The starting design is a 90-residue helical minibinder that sits against a bacterial DUF488 domain-containing protein, at a site made largely of loops and rich in basic side chains. All structures and binding effects described here are predictions, not measurements, and may be mistaken.

Target sequence: MSREARIRVARIYDDVEPDDGQRVLVDRIWPRGIRKDDPRVGIWCKGVAPSTELRQWYHHQPERFDEFAARYEAELSGSAALAELHTLAQGGVVTLVTATREVAGSHVAVLANLLKAR

Starting binder sequence: PEFLKEIPQDLYKKFLKVYKKLEVFMDNGIKSKADSKEYDKLEYQVFFLFAEFLDGPGGKEFVDYMLVEMGDENREAFEKFLKENKIDLQ

The two are predicted to dock like this:
């Protein structure tokens, strides 16, 4: 099959799935109601989260998603945190985890596409 | 941001004092039941301060800015707080 790691996406509040592989929380801030030892967290990689400036610019404006994605990818250029995610993805299935409700219009969708594109 | 000059400065100093403590958990996670209780207490104080800001100049912009930083769950929690405390939404 696919010799490539598969990228999955989940919300932090959903149950862990057997096929999740390495779960990685990719939000900047810690999710409400979750303790550090919660198995749903996995690794916390807050370093890949978009900057405050970009988050504020994008906020509640889904028509801006394409530009958000381009600017976010530019922020991630040379990122040690993104390089760490790539390394994890080469080693097996990675599940990107977020507290965000609208995953499709979020930074997680951008990260998933970046990791799949190699 | 420009709204920071508009908001009441004494209230802002009061807010920073409380928010700084809450931010420790947001940046580092919640490790214990005691931390969870402290988080809830601090969050309640922050939400009351947000309600005070909403009555003043620059407040809507400031509160929206902070809720973007805190994320969707915290925005939902604040909206629930306003409803439970019968605070008028403007």
């Amino acid at each position: 099959m696919s010799r490539e790691a598969r990228i999955r996406v989940a919300r932090i509040y959903d149950d862990v799935e057997p096929d999740d592989g390495q779960r990685v929380l990719v939000d900047r801030i810690w999710p409400r109601g979750i303790r550090k030892d919660d198995p749903r967290v996995g690794i916390w990689c807050k370093g890949v989260a978009p900057s405050t400036e970009l988050r504020q610019w994008y906020h509640h404006q889904p028509e801006r998603f394409d530009e958000f994605a381009a600017r976010y990818e530019a922020e991630l250029s040379g990122s040690a945190a993104l390089a760490e995610l790539h390394t994890l993805a080469q080693g097996g299935v990675v599940t990107l985890v977020t507290a965000t409700r609208e995953v499709a219009g979020s930074h997680v969708a951008v990260l998933a596409n970046l990791l799949k594109a190699r | 941001p420009e709204f920071l000059k508009e908001i009441p400065q004494d209230l802002y100093k009061k807010f920073l004092k409380v928010y700084k403590k809450l931010e420790v958990f947001m940046d580092n996670g919640i490790k214990s039941k005691a931390d969870s209780k402290e988080y809830d207490k601090l969050e309640y104080q922050v939400f009351f301060l947000f309600a005070e800001f909403l009555d003043g100049p620059g407040g809507k912009e400031f509160v929206d800015y902070m809720l973007v930083e805190m994320g969707d769950e915290n925005r939902e929690a604040f909206e629930k707080f306003l409803k439970e405390n019968k605070i008028d939404l403007q």

The end of the binder's second helix and the following loop lie along a target loop, with backbone hydrogen bonds joining binder Met26 to target Trp30 and binder Ile30 to target Lys36. Binder Tyr39, Glu43, Glu73, Asn74 and Ala77, from the third and fifth helices, gather around target Arg32. The fourth helix rests against target Thr52, Arg55, Gln56 and His59.

The first design changes tyrosine 65 to phenylalanine in the binder's fourth helix, and the calculation is indifferent to it. Either ring lies against target Gln56, and the hydrogen bond to that residue comes from the binder's backbone, so the hydroxyl appears dispensable. The starting sequence remains the working design, the one on which the next edit is made.

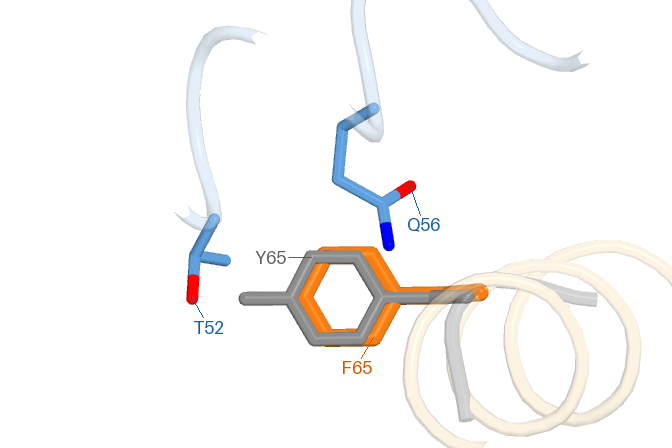
Tyrosine 65 to phenylalanine, with the old side chain in gray, the new one in orange, and target Thr52 and Gln56 in blue. These views use one predicted model apiece and draw its polar contacts as dashes; the discussion ignores those that don't recur across predictions.

Changing glutamate 69 to asparagine, in the same helix, is neither favored nor disfavored. The shorter, neutral residue keeps the hydrogen bonds to target Arg55 and Gln56 but gives up a salt bridge with Arg28 and packing against Thr52. Those contacts seem to add little on balance, and the edit is not kept.

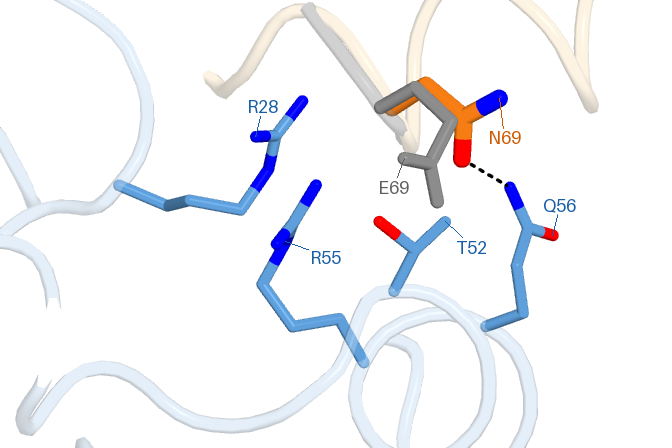
Glutamate 69 to asparagine, with target Arg28, Thr52, Arg55 and Gln56.

The edit of glycine 29 to leucine, in the loop after the second helix, is strongly disfavored by the calculation. The glycine only grazes target Trp30, Lys36 and Trp44, yet with leucine the binder cannot be placed reliably. The loop may need glycine's small size or backbone freedom, although there is no trustworthy structure to confirm this. Glycine stays.

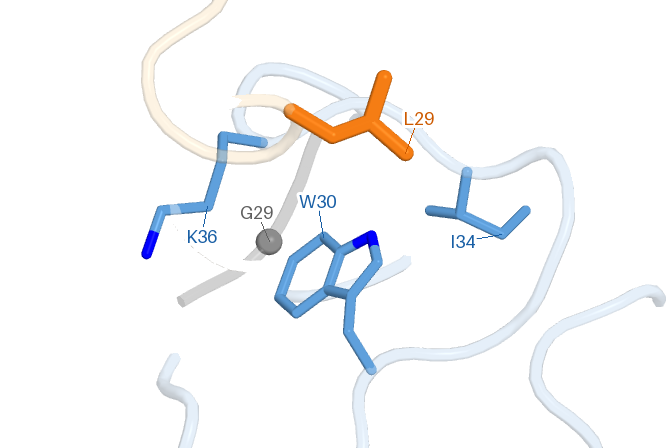
Glycine 29 to leucine, laid onto the working design's pose beside target Trp30, Ile34 and Lys36.

In the third helix, glutamate 43 to tryptophan comes out level with the working design. A salt bridge with target Arg32 gives way to packing against the same arginine. Elsewhere, binder Tyr39 and Asp64 gain hydrogen bonds to target Trp30 and His59, while binder Asn28 and Ile30 lose theirs to target Lys36. Gains and losses plausibly cancel, and glutamate is retained.

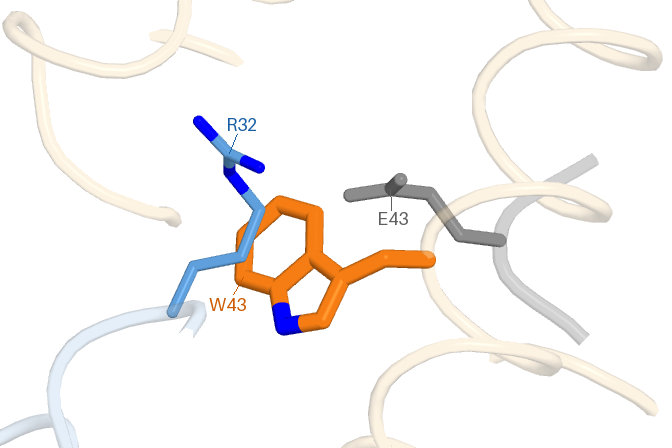
Glutamate 43 to tryptophan, next to target Arg32.

The calculation favors methionine 26 to phenylalanine, in the second helix. Both residues pack against target Ile29 and make the backbone hydrogen bond with target Trp30, and binder Glu73 now also meets target Pro31. A rigid, nonpolar ring may fit against the isoleucine better than a flexible methionine does. Phe26 enters the working design.

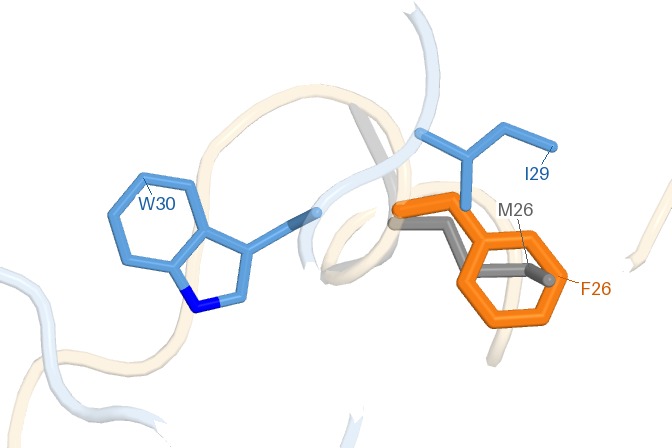
Methionine 26 to phenylalanine, with target Ile29 and Trp30.

Aspartate 55 to glycine, in the binder's third helix, is also favored. Neither residue makes a lasting contact with the target, and the only change at the interface is that binder Ile30 stops packing against target Arg35. The contacts do not explain the gain, but Gly55 is carried forward.

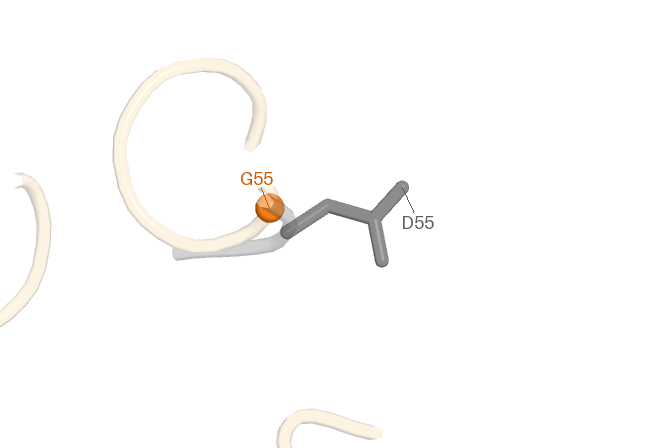
Aspartate 55 to glycine, with no target residue near enough to be drawn.

A design that changes serine 32 to glutamine, in the loop before the third helix, is heavily disfavored. The serine brushes target Arg35, whereas the glutamine finds no steady partner. Packing is also lost between binder Ile30 and target Trp30, and between binder Asn74 and target Arg32, which suggests that the longer side chain disturbs how the loop is seated. The edit is dropped.

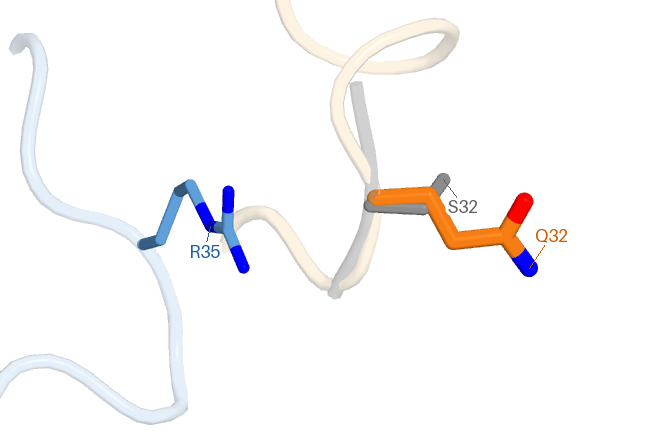
Serine 32 to glutamine, beside target Arg35.

One position along, lysine 33 to glutamine makes no appreciable difference to the calculation. Both side chains, at the start of the third helix, make only glancing contact with target Arg35, perhaps too little for removal of the positive charge to matter. The working design keeps its lysine.

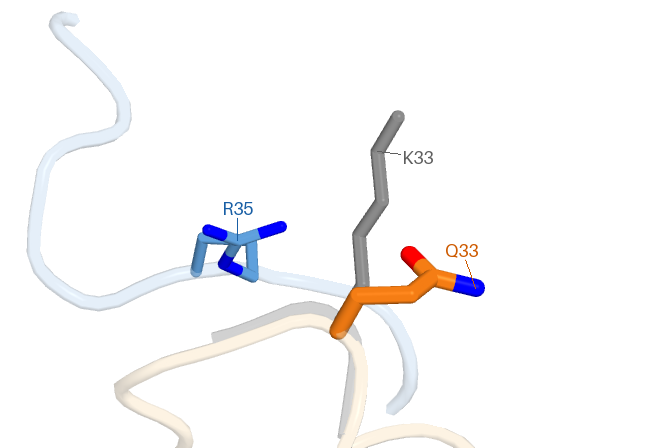
Lysine 33 to glutamine, shown with target Arg35.

In the fifth helix, alanine 77 to aspartate is disfavored by a wide margin. Alanine packs against target Arg32, and aspartate forms a salt bridge with it instead. However, binder Glu69 loses its hold on target Thr52, and binder Asp72 trades a hydrogen bond to target His60 for one to the backbone of Arg101. The new charge pair may not repay the cost of stripping water from a carboxylate in this crowded spot. Alanine remains.

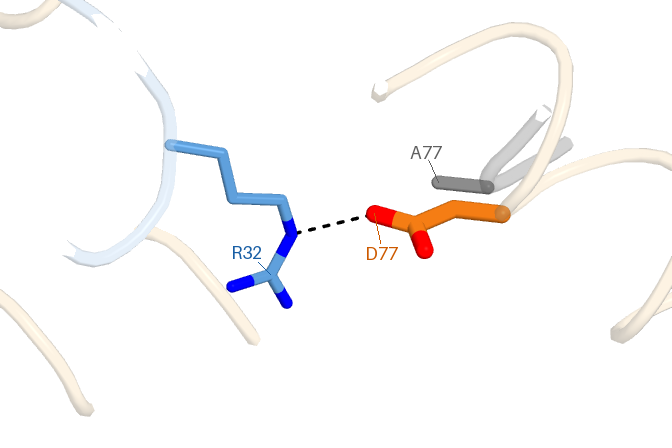
Alanine 77 to aspartate, with target Arg32.

Taking phenylalanine 26 to tryptophan gives a design that the calculation strongly disfavors. The contacts with target Ile29 and Trp30 persist, but binder Ile30 comes away from target Trp30 and binder Glu69 loses its hydrogen bond to target Thr52. Binder Asp27 also swaps a backbone hydrogen bond to target Lys46 for a salt bridge. The larger ring probably displaces its surroundings, and Phe26 is retained.

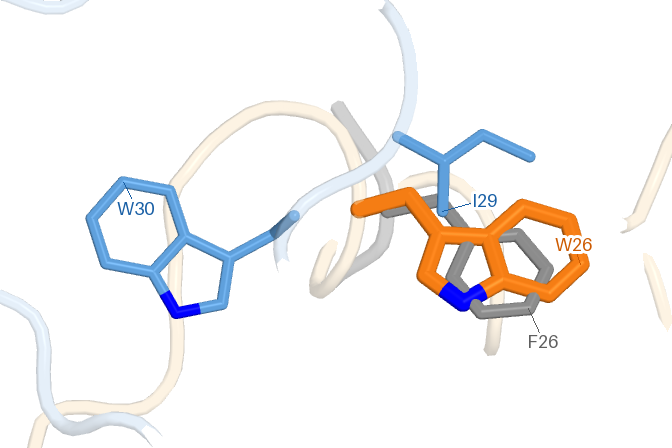
Phenylalanine 26 to tryptophan, beside target Ile29 and Trp30.

Lysine 31 to glutamate, in the loop after the second helix, is favored by the calculation. The old side chain lies against target Lys36, bringing like charges together, while the new one keeps that packing and adds a salt bridge. This charge match is the likeliest source of the gain, though other contacts shift too: binder Ile30 regains target Arg35, binder Asp72 engages target Arg101, and binder Glu73 loses hydrogen bonds to target Tyr13 and Arg32. Glu31 joins the working design.

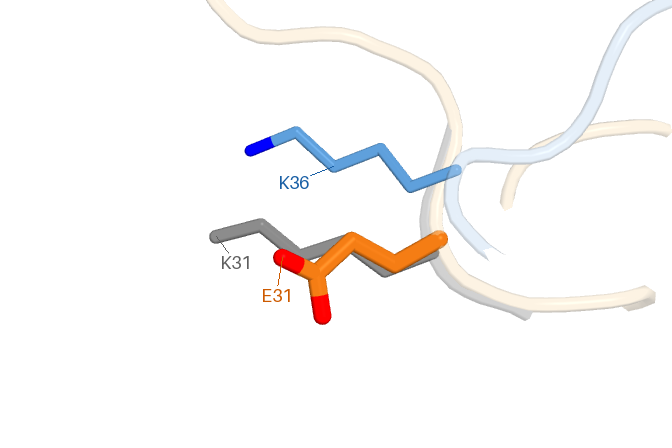
Lysine 31 to glutamate, next to target Lys36.

Changing glutamate 76 to valine, in the fifth helix, is favored as well. The glutamate forms a salt bridge with target Arg101, which the valine scarcely reaches, and binder Glu69 also ceases to pack against target Thr52. These losses do not account for the result, though they suggest that this salt bridge is expendable. Val76 is kept.

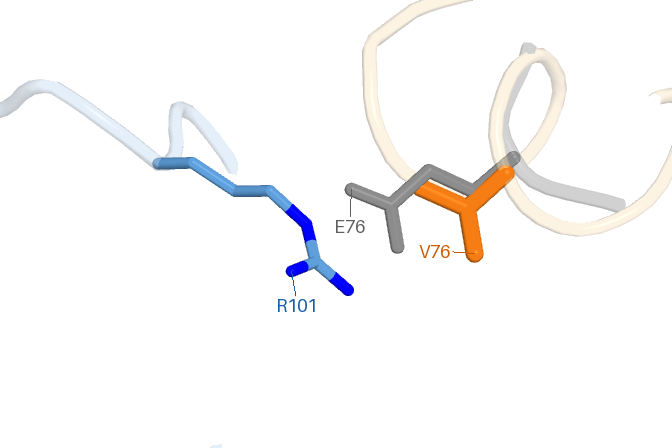
Glutamate 76 to valine, with target Arg101.

With glycine 29 to tryptophan, the design is sharply disfavored. Glycine's light contacts with target Trp30, Lys36 and Trp44 give way to a complex too uncertain to interpret. The result echoes that of leucine and supports the inference that this loop position cannot take a bulky residue. The working design is unchanged.

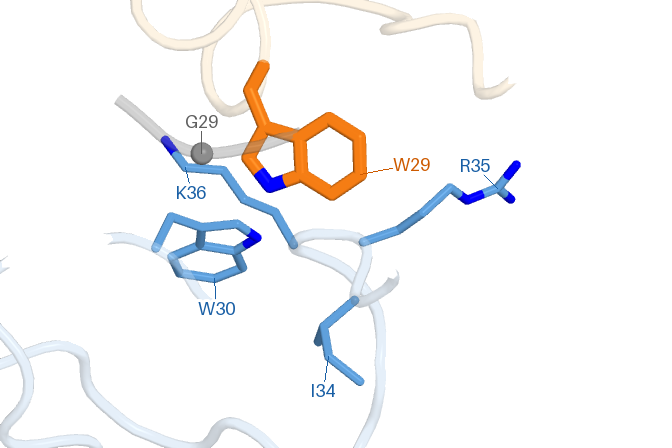
Glycine 29 to tryptophan, laid onto the working design's pose beside target Trp30, Ile34, Arg35 and Lys36.

Serine 36 to glutamine, in the third helix, draws no preference from the calculation. A faint contact with target Arg35 is exchanged for faint ones with Gly33 and Ile34. This position seems to have room for glutamine but nothing to gain from it, and the edit is set aside.

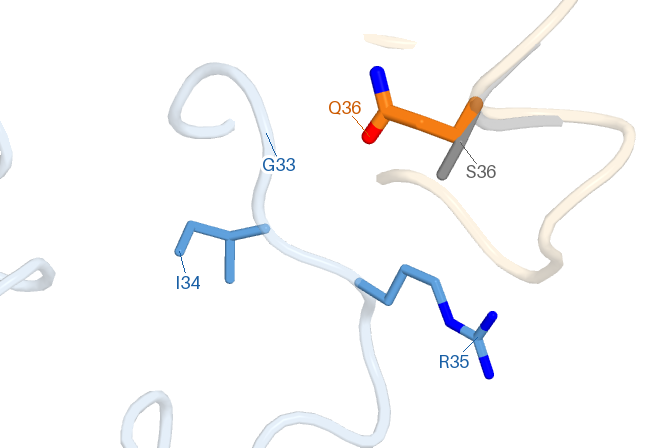
Serine 36 to glutamine, with target Gly33, Ile34 and Arg35.

The edit of phenylalanine 26 to tyrosine is disfavored. Tyrosine preserves the contacts with target Ile29 and Trp30, and binder Glu69 recovers target Thr52, but binder Glu43 and Asn74 no longer pack against target Arg32. The added hydroxyl may suit the nonpolar contact poorly or shift the binder on the target. Phenylalanine stays.

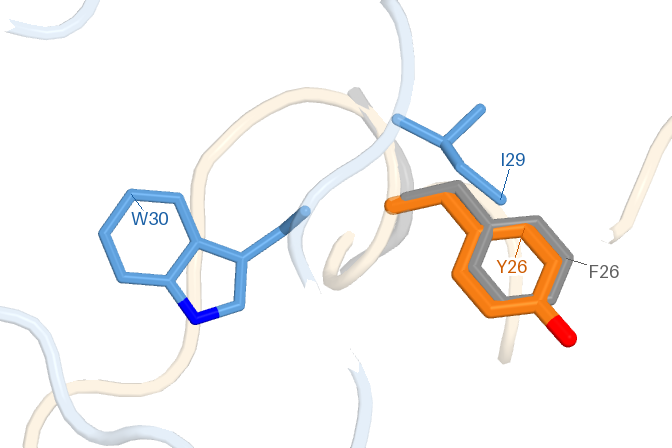
Phenylalanine 26 to tyrosine, shown with target Ile29 and Trp30.

Alanine 77 to serine is about as favorable as the working design. Packing against target Arg32 becomes a hydrogen bond to it, apparently an even trade. Read alongside aspartate, this suggests that the position accepts polarity if the side chain stays small and uncharged. The edit is not carried forward.

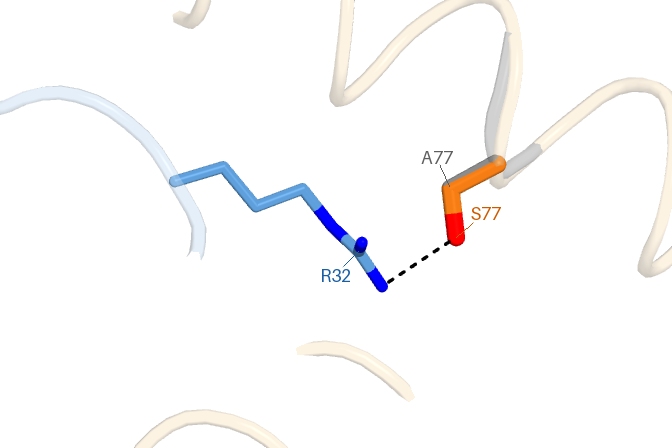
Alanine 77 to serine, beside target Arg32.

The best design of the series combines methionine 26 to phenylalanine, lysine 31 to glutamate, aspartate 55 to glycine and glutamate 76 to valine. The calculation favors it greatly over the start and predicts its interface with confidence.

Final binder sequence: PEFLKEIPQDLYKKFLKVYKKLEVFFDNGIESKADSKEYDKLEYQVFFLFAEFLGGPGGKEFVDYMLVEMGDENRVAFEKFLKENKIDLQ

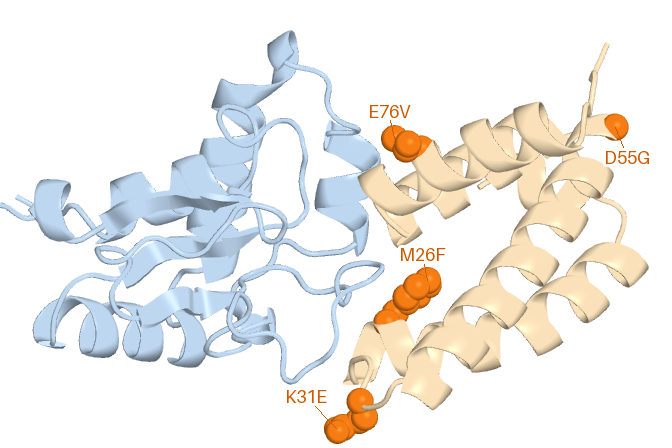
The whole final complex, with the target in pale blue, the binder in pale orange and the side chains that differ from the start as orange spheres.

Against this target, the predictions favor a binder whose residues 26 to 31 follow the target loop from Ile29 to Lys36 and hold it through backbone hydrogen bonds. Binder position 26 does best with phenylalanine against target Ile29, ahead of methionine, tyrosine and tryptophan. Binder Ile30 supplies nonpolar packing against target Trp30 and Arg35, and position 31 is better as glutamate than as lysine opposite target Lys36. Binder Gly29 and Ser32 are best left small, even though they hardly contact the target.

The modelled interface also centers on target Arg32, enclosed by binder Tyr39, Glu43, Glu73, Asn74 and a small, neutral residue at position 77. Further along, binder Tyr65 and Val68 pack against target Gln56, while the acidic Glu69, Asp72 and Glu73 meet the target's arginines. A basic target does not, however, reward every negative charge: glutamate can be replaced without evident cost at binder positions 43 and 69, and valine is preferred to it at 76. That preference, like the one for glycine at binder position 55, has no clear explanation in the contacts. What the predictions most strongly advise against is bulk at binder position 29, glutamine at 32, tryptophan at 26 and aspartate at 77.